Edits to a minibinder against interferon regulatory factor 1

The target was interferon regulatory factor 1 from Osteoglossocephalai.

Target sequence: MPSSRTRLRPWLEQKIESKSIPGLTWVDKGNKMFAIPWKHAARHGWEMDTDARIFMQWAVHTGKFKPGVTEPDPKTWKANFRSALNSLPDIKQVKDKSINKGSQAIRVYRMLEEVPKKKGTQPCLCSSF

Starting binder, 80 residues: GLSKKEKYRKIAYEFAKNMVEELIEAGMLDERDFDRAKDEVRDNTSDKSDEFKKDEFDYFVDLVKDALEEVIKEVLKKNQ

In silico complex, binder last:
């Protein structure tokens, strides 16, 4: 059944507001700026259950990971999540507030005015009237 | 085995496929979205930058951009 799943931006807002992922939080809610934990998998102390949690949850949400069925692949989960963020015109990284190194590496993003429309996702079959 | 260039091309194509899949999932399929995707290639590959010398990573980024154009054309052709 093709059901509409929550898209990335509203999904992120839900995850931030639920406070269910440590480090995923508003850093300036008035300007819609939020932080995502971004520790590199090669760093000492990296743990999949915590440091890849948001990437895993997105992979489950999009059907790319099925716990207990498919093999965990946190590098792919992170890459797909990063690419999903970078595909959006209305969420932008705030590079000067992102911390690329250290034990608490984070990325800061800002949510801009929403872009409400998709173009040409499928031909309109109603033209066959 | 595979030459270094052939290995880079294979990896680049896989990155490009993943990037296009994410554009499709987001419904971001106009020319501005494709142009933005090309601009984001370096970031999308950034976790690999420490695995390369700087000039090799620049070359790899260009391969991903070339692959991205190719994959976009394939997707648009299938939707005709």
């Amino acid at each position: 059944m093709p059901s509409s799943r929550t898209r990335l931006r509203p999904w992120l807002e839900q995850k931030i507001e639920s406070k269910s992922i440590p480090g995923l939080t508003w850093v300036d809610k008035g300007n819609k700026m939020f932080a995502i934990p971004w520790k590199h998998a090669a760093r000492h102390g990296w743990e999949m259950d915590t440091d890849a949690r948001i990437f895993m949850q997105w992979a489950v949400h999009t059907g790319k990971f099925k716990p207990g069925v498919t093999e965990p692949d946190p590098k792919t989960w992170k890459a797909n999540f990063r690419s999903a963020l970078n595909s959006l015109p209305d969420i932008k990284q705030v590079k000067d507030k992102s911390i690329n190194k250290g034990s608490q590496a984070i990325r800061v993003y800002r949510m801009l005015e929403e872009v409400p429309k998709k173009k040409g996702t499928q031909p309109c079959l109603c033209s066959s009237f | 085995g595979l030459s270094k260039k052939e290995k880079y091309r294979k990896i680049a194509y896989e990155f490009a496929k993943n990037m296009v899949e994410e554009l499709i999932e987001a419904g971001m399929l106009d020319e501005r979205d494709f142009d933005r995707a090309k601009d984001e290639v370096r970031d999308n590959t950034s976790d690999k930058s420490d695995e390369f010398k700087k000039d090799e990573f620049d070359y790899f980024v260009d391969l991903v951009k070339d692959a991205l154009e190719e994959v976009i054309k394939e997707v648009l052709k299938k939707n005709q």

All structures, and every judgement of whether binding rose, fell or held steady, were computed rather than measured.

The first variant was Glu25Asp + Ala26Gln + Glu56Asp. In the binder's first helix, Glu25 formed a salt bridge with target Arg5 and a backbone hydrogen bond to Arg7, while Ala26 grazed target Arg7, Ser87 and Leu88. Glu56 had no stable contact. Introducing the edits gave tighter predicted binding, and this became the working design. In a shifted pose, Asp25 kept the salt bridge, and Gln26 hydrogen-bonded to target Arg7 and Leu8 and rested against Leu8 and Trp58. This fuller contact may have helped, although no edit was tested alone.

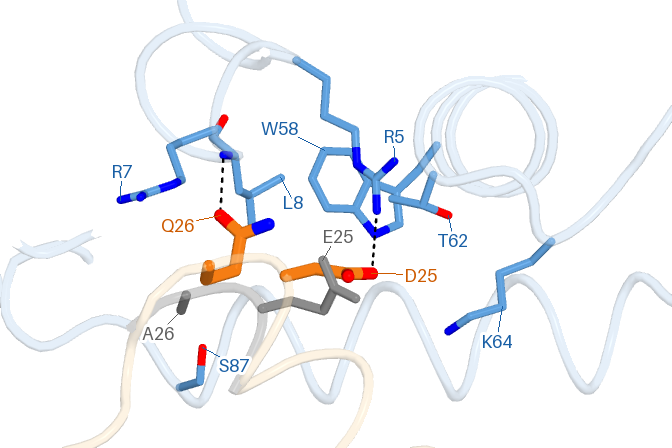
Ala26Gln and Glu25Asp near target Arg5, Arg7, Leu8 and Trp58, with old side chains gray, new ones orange and target residues blue. Here and below, any dashes link polar atoms that lie close in one sampled model; some don't hold up in repeat predictions, and the text doesn't count them.

Arg32Trp + Arg36Met + Asp50Thr altered the second helix. Arg36 hydrogen-bonded to the backbone of target Ser87 and lay against Ser87, Leu88 and Pro89; Arg32 and Asp50 made little or no contact. Following these edits, the binder was predicted to bind far more weakly, with no reliable pose. Methionine cannot donate arginine's hydrogen bonds, a plausible cause.

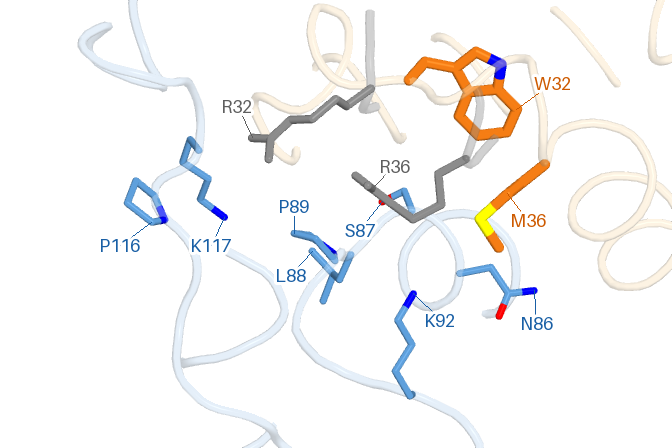
Arg36Met and Arg32Trp, overlaid on the earlier pose, near target Ser87, Leu88 and Pro89.

In Phe15Tyr + Asn18Asp + Asp43Glu, the original Phe15 touched target Ala79 and Asn18 brushed Asn80. Asp43 bonded to target Arg82 and Asn86 and paired with Arg107. The predicted effect was unfavorable. Tyr15 kept its contact, but the pose moved: Asp18 paired with target Lys64 while binder Glu22 lost that partner, and Glu43 lost the Asn86 bond. The longer acid may have fitted this polar site less well.

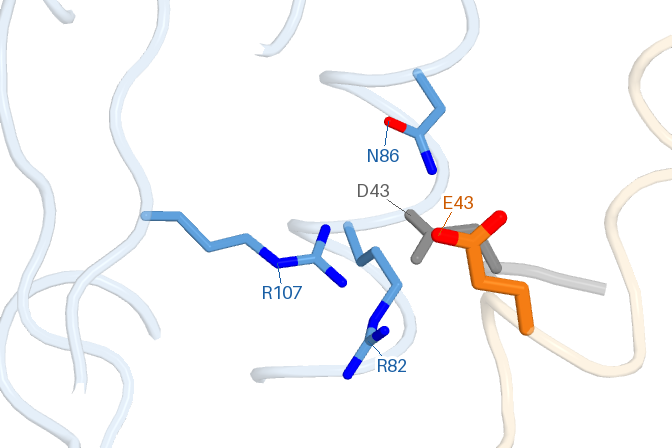
Asp43Glu with target Arg82, Asn86 and Arg107.

Asn18Lys + Gln26Ala + Met28Glu changed the light contact with target Asn80, the residue against Leu8 and Trp58, and a loop methionine lying on target Pro89 and Lys117. Under this variant, the modelled interaction was strongly disfavored, and no dependable pose emerged. Lys18 may have been repelled by nearby target Lys64.

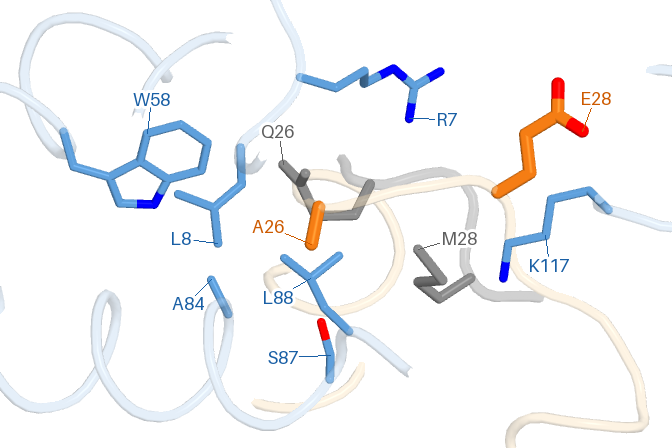
Gln26Ala and Met28Glu near target Leu8, Trp58 and Lys117.

Glu22Ala + Gln26Ala + Met28Glu repeated two of those edits and replaced Glu22, which paired with target Lys64 and touched Asn80 and Ala84. Relative to the working design, predicted affinity was about unchanged, and the edits were not kept. Ala26 bonded backbone to backbone with target Leu8, Glu28 paired with Lys117, and binder Asp25 took over Lys64, perhaps offsetting the lost Glu22 charge. The shared edits were tolerated here, implicating Lys18 in the preceding result.

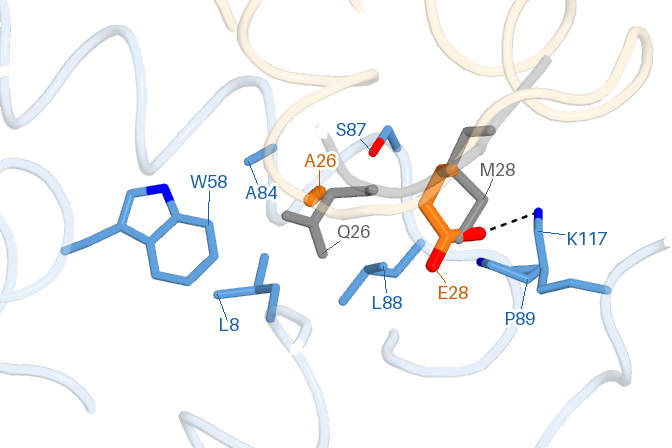
Gln26Ala and Met28Glu near target Leu8, Ala84, Leu88 and Lys117.

Gln26Ala + Asp33Gln again shortened the residue against target Leu8 and Trp58, and replaced an aspartate that only skimmed Lys117. Introducing the pair tightened predicted binding, and it became the working design. The pose shifted, with Ala26 backbone-bonded to target Leu8 and nestled against Leu8 and Ala84. Gln33 hydrogen-bonded to target Ser87, a hydroxyl partner well suited to an amide. Binder Asp25 gained target Lys64 and Arg32 reached Pro89, while Asp47 lost Lys78. The Ser87 bond may have contributed, but it was not isolated.

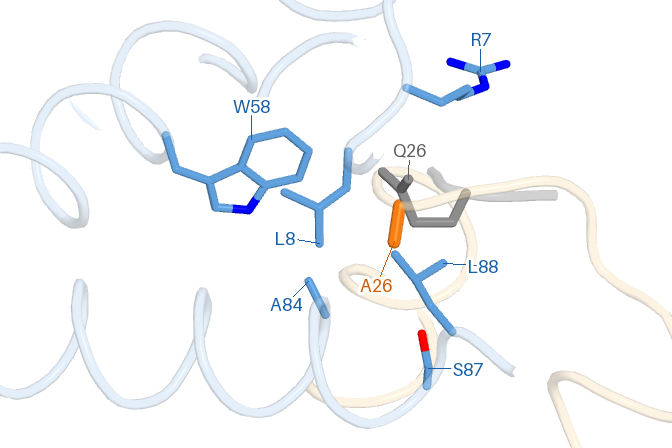
Gln26Ala near target Leu8, Trp58 and Ala84.

Asp30Gln + Val71Leu changed a loop residue resting on target Lys117 and a third-helix residue with no stable contact. After these edits, predicted binding was much weaker, without a credible pose. Removing a negative charge beside lysine could have mattered, as could an effect of Leu71 on the fold.

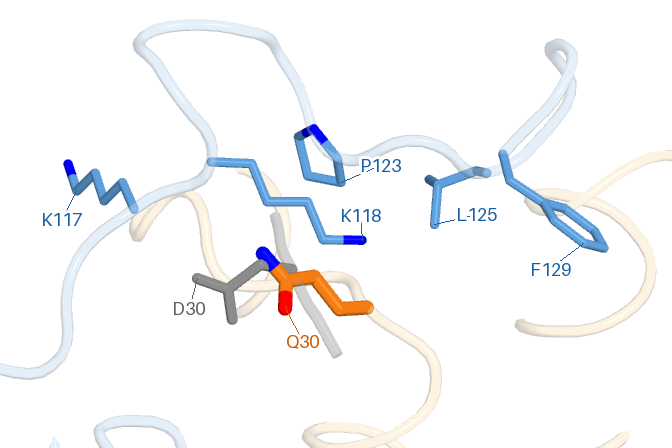
Asp30Gln near target Lys117 and Lys118.

Asp43Leu + Leu76Pro replaced the aspartate engaging target Arg82, Asn86 and Arg107, along with a third-helix leucine lacking stable contacts. The computed effect was strongly unfavorable, and the pose was uncertain. Leucine cannot form a salt bridge and proline disrupts helices, so either could have been responsible.

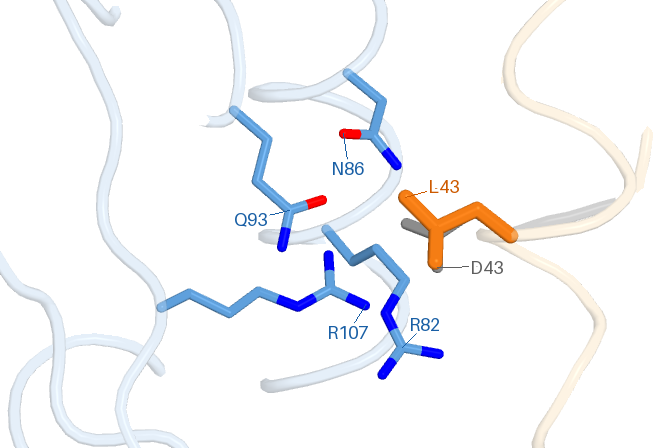
Asp43Leu, overlaid on the earlier pose, with target Arg82, Asn86 and Arg107.

Asn18Ser + Ile72Phe + Leu76Phe came next. Asn18 now hydrogen-bonded to target Asn80, whereas Ile72 and Leu76 had no lasting contact. In this variant, the predicted interaction was heavily disfavored, with no trustworthy pose. Serine may have been too short to reach Asn80, or the two rings may have crowded the binder's fold.

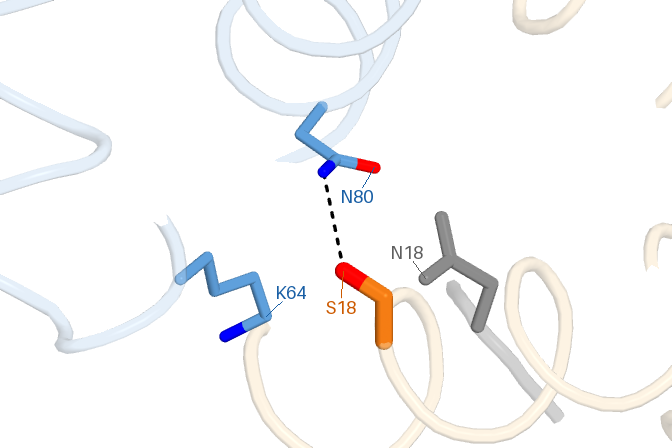
Asn18Ser near target Lys64 and Asn80.

In Gly27Gln + Glu31Arg + Glu40Lys, the original Gly27 grazed target Arg7, Glu31 had no stable partner, and Glu40 lay against Asn86. Compared with the working design, predicted affinity was greatly lowered. Gln27 touched target Arg7 and Lys117, Arg31 remained unengaged, and Lys40 stayed on Asn86. However, the pose shifted, costing binder Glu22 its contacts with target Trp58 and Asn80. Two charge reversals probably suited this basic surface poorly, and losing glycine may have strained the loop.

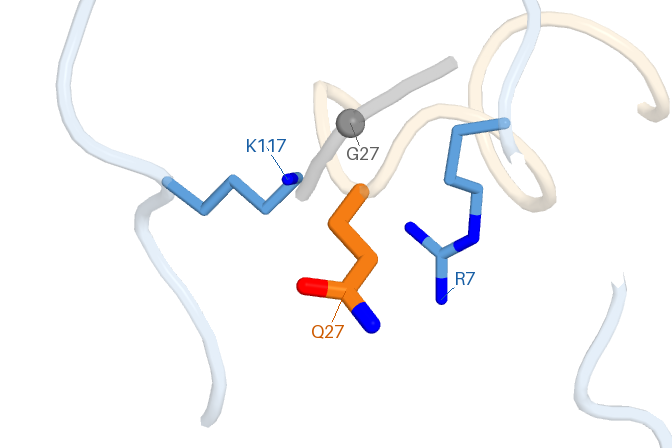
Gly27Gln near target Arg7 and Lys117, with the old binder overlaid on the new pose.

Gln33Ile + Glu40Arg replaced the hydrogen-bond partner of target Ser87 and the glutamate on Asn86. Introducing them gave far looser predicted binding and no reliable pose. Isoleucine lacks a polar side chain, and Arg40 brought positive charge near target Lys92; both were plausible liabilities.

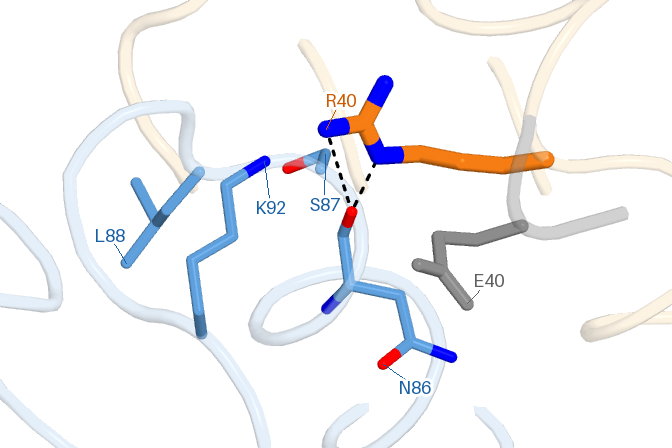
Glu40Arg near target Asn86, Ser87 and Lys92.

Arg32Tyr + Arg36Tyr exchanged two arginines. Arg32 lay on target Pro89, and Arg36 now hydrogen-bonded to the backbone of target Asn86, Leu88 and Ile91. Following the exchange, the binder was expected to bind much more weakly, and it could not be placed with confidence. A single tyrosine hydroxyl probably could not serve several backbone carbonyls as arginine can.

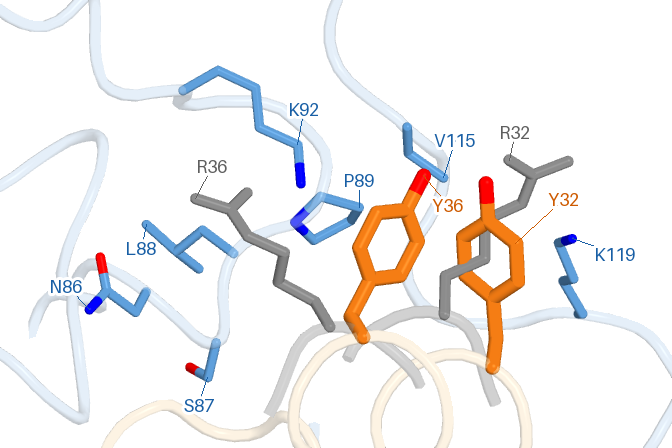
Arg36Tyr and Arg32Tyr near target Asn86, Leu88 and Pro89.

Asp30Val + Arg36Thr + Leu76Phe altered the contact with target Lys117, the same backbone-binding arginine and the noncontacting leucine. The predicted effect was sharply unfavorable, with no settled pose. Threonine was probably too short to reach the target backbone, though the other two positions had also been edited in poorly performing variants.

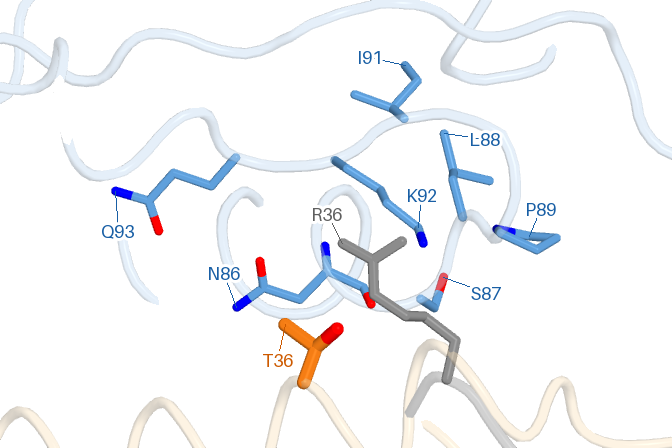
Arg36Thr, overlaid on the earlier pose, near target Asn86, Leu88 and Ile91.

Ala26Met + Arg32Asn + Arg36Ile replaced the alanine against target Leu8 and Ala84, together with both arginines along the Asn86 to Ile91 stretch. Under these edits, the computed interaction was strongly disfavored and the pose unresolved. The loss of Arg36's hydrogen bonds was again a likely factor. Bulk at position 26 was a less convincing explanation, since glutamine had fitted there.

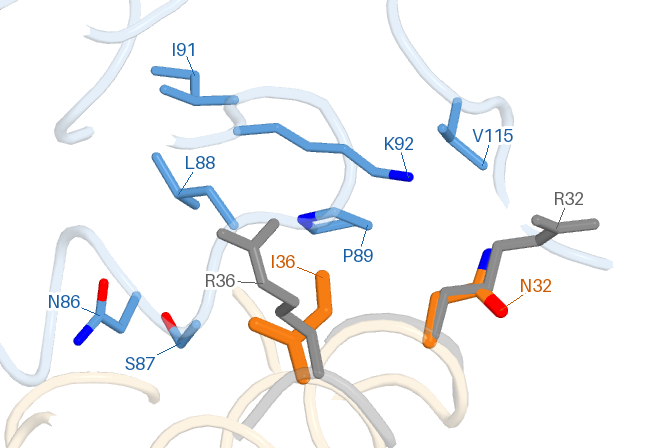
Arg36Ile and Arg32Asn, overlaid on the earlier pose, near target Leu88, Pro89 and Ile91.

In Leu29Ile + Glu40Phe + Asn44Leu, the original Leu29 had no stable contact, Glu40 touched target Asn86, and Asn44 hydrogen-bonded to Asn86 and lay against Ser83. Relative to the working design, predicted affinity fell steeply, with no dependable pose. Two hydrophobic side chains may have left the Asn86 amide short of partners.

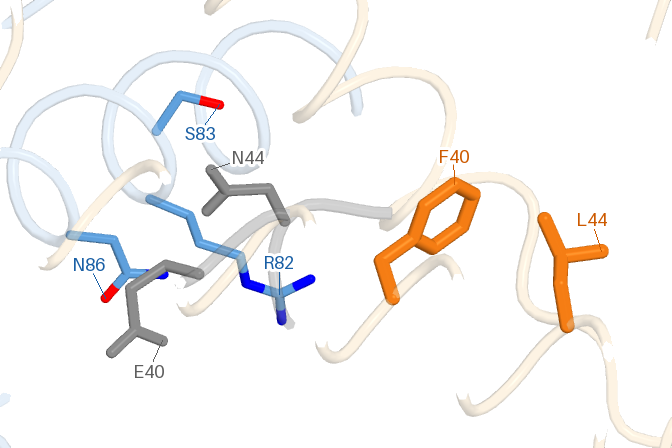
Asn44Leu and Glu40Phe, overlaid on the earlier pose, near target Ser83 and Asn86.

Met28Glu + Glu40Asn + Ser49Arg changed a methionine that now only brushed target Lys117, the glutamate on Asn86, and a serine without stable contacts. Introducing these edits gave tighter predicted binding, and they were carried forward. Asn40 hydrogen-bonded to the backbone of target Asn86, a bond that binder Arg36 gave up, and Ala37 gained contact with target Ser87. Glu28 lay loosely near target Arg7 and Lys117, and Arg49 stayed unengaged. A compact, neutral amide may have suited position 40 better than the larger residues tried, although its contribution was not isolated.

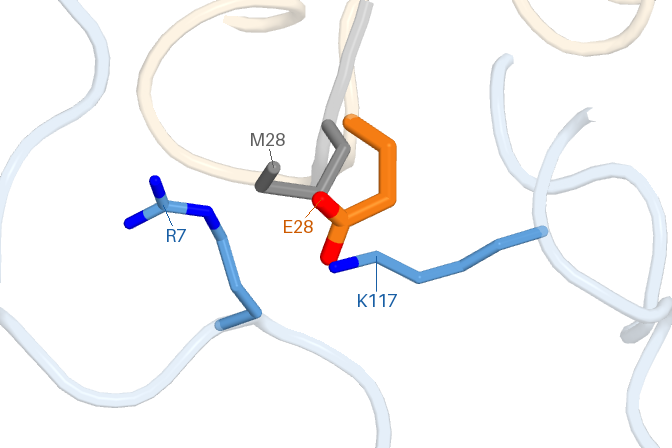
Met28Glu near target Arg7 and Lys117.

This variant was the best overall, with a confidently modelled interface and far better predicted binding than the start. Its net edits were Glu25Asp + Met28Glu + Asp33Gln + Glu40Asn + Ser49Arg + Glu56Asp.

Final sequence: GLSKKEKYRKIAYEFAKNMVEELIDAGELDERQFDRAKDNVRDNTSDKRDEFKKDDFDYFVDLVKDALEEVIKEVLKKNQ

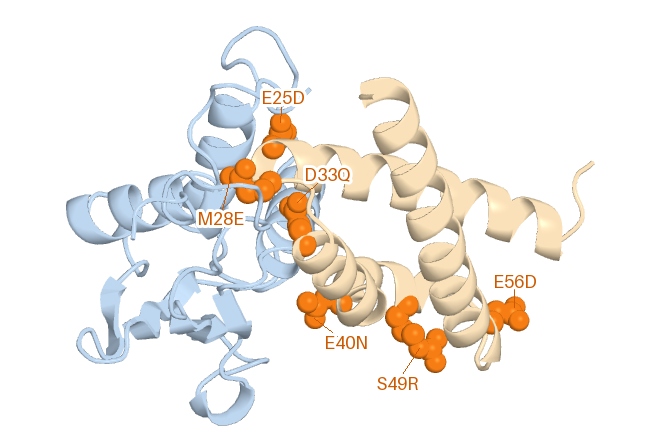
The final complex, with the target pale blue, the binder pale orange and side chains differing from the start shown as orange spheres.

The predictions favored a largely polar interface carried by the binder's first two helices. On the first, they favored Asn18 against target Asn80, acids at 22 and 25 facing target Lys64 and Arg5, and a position 26 residue close to target Leu8, where alanine and glutamine both served. On the second, they favored Arg36 against the backbone of target Leu88 and Ile91, amides at 33, 40 and 44 for target Ser87 and Asn86, and aspartates at 43 and 47 for target Arg107 and Arg82. They disfavored variants that replaced Arg36, Asp43, Asn18 or Asp30, put positive charge at 18 or 40, placed hydrophobic residues at the amide positions, or introduced proline or extra bulk into the third helix. Because edits always came in groups, these single-position preferences remained inferences.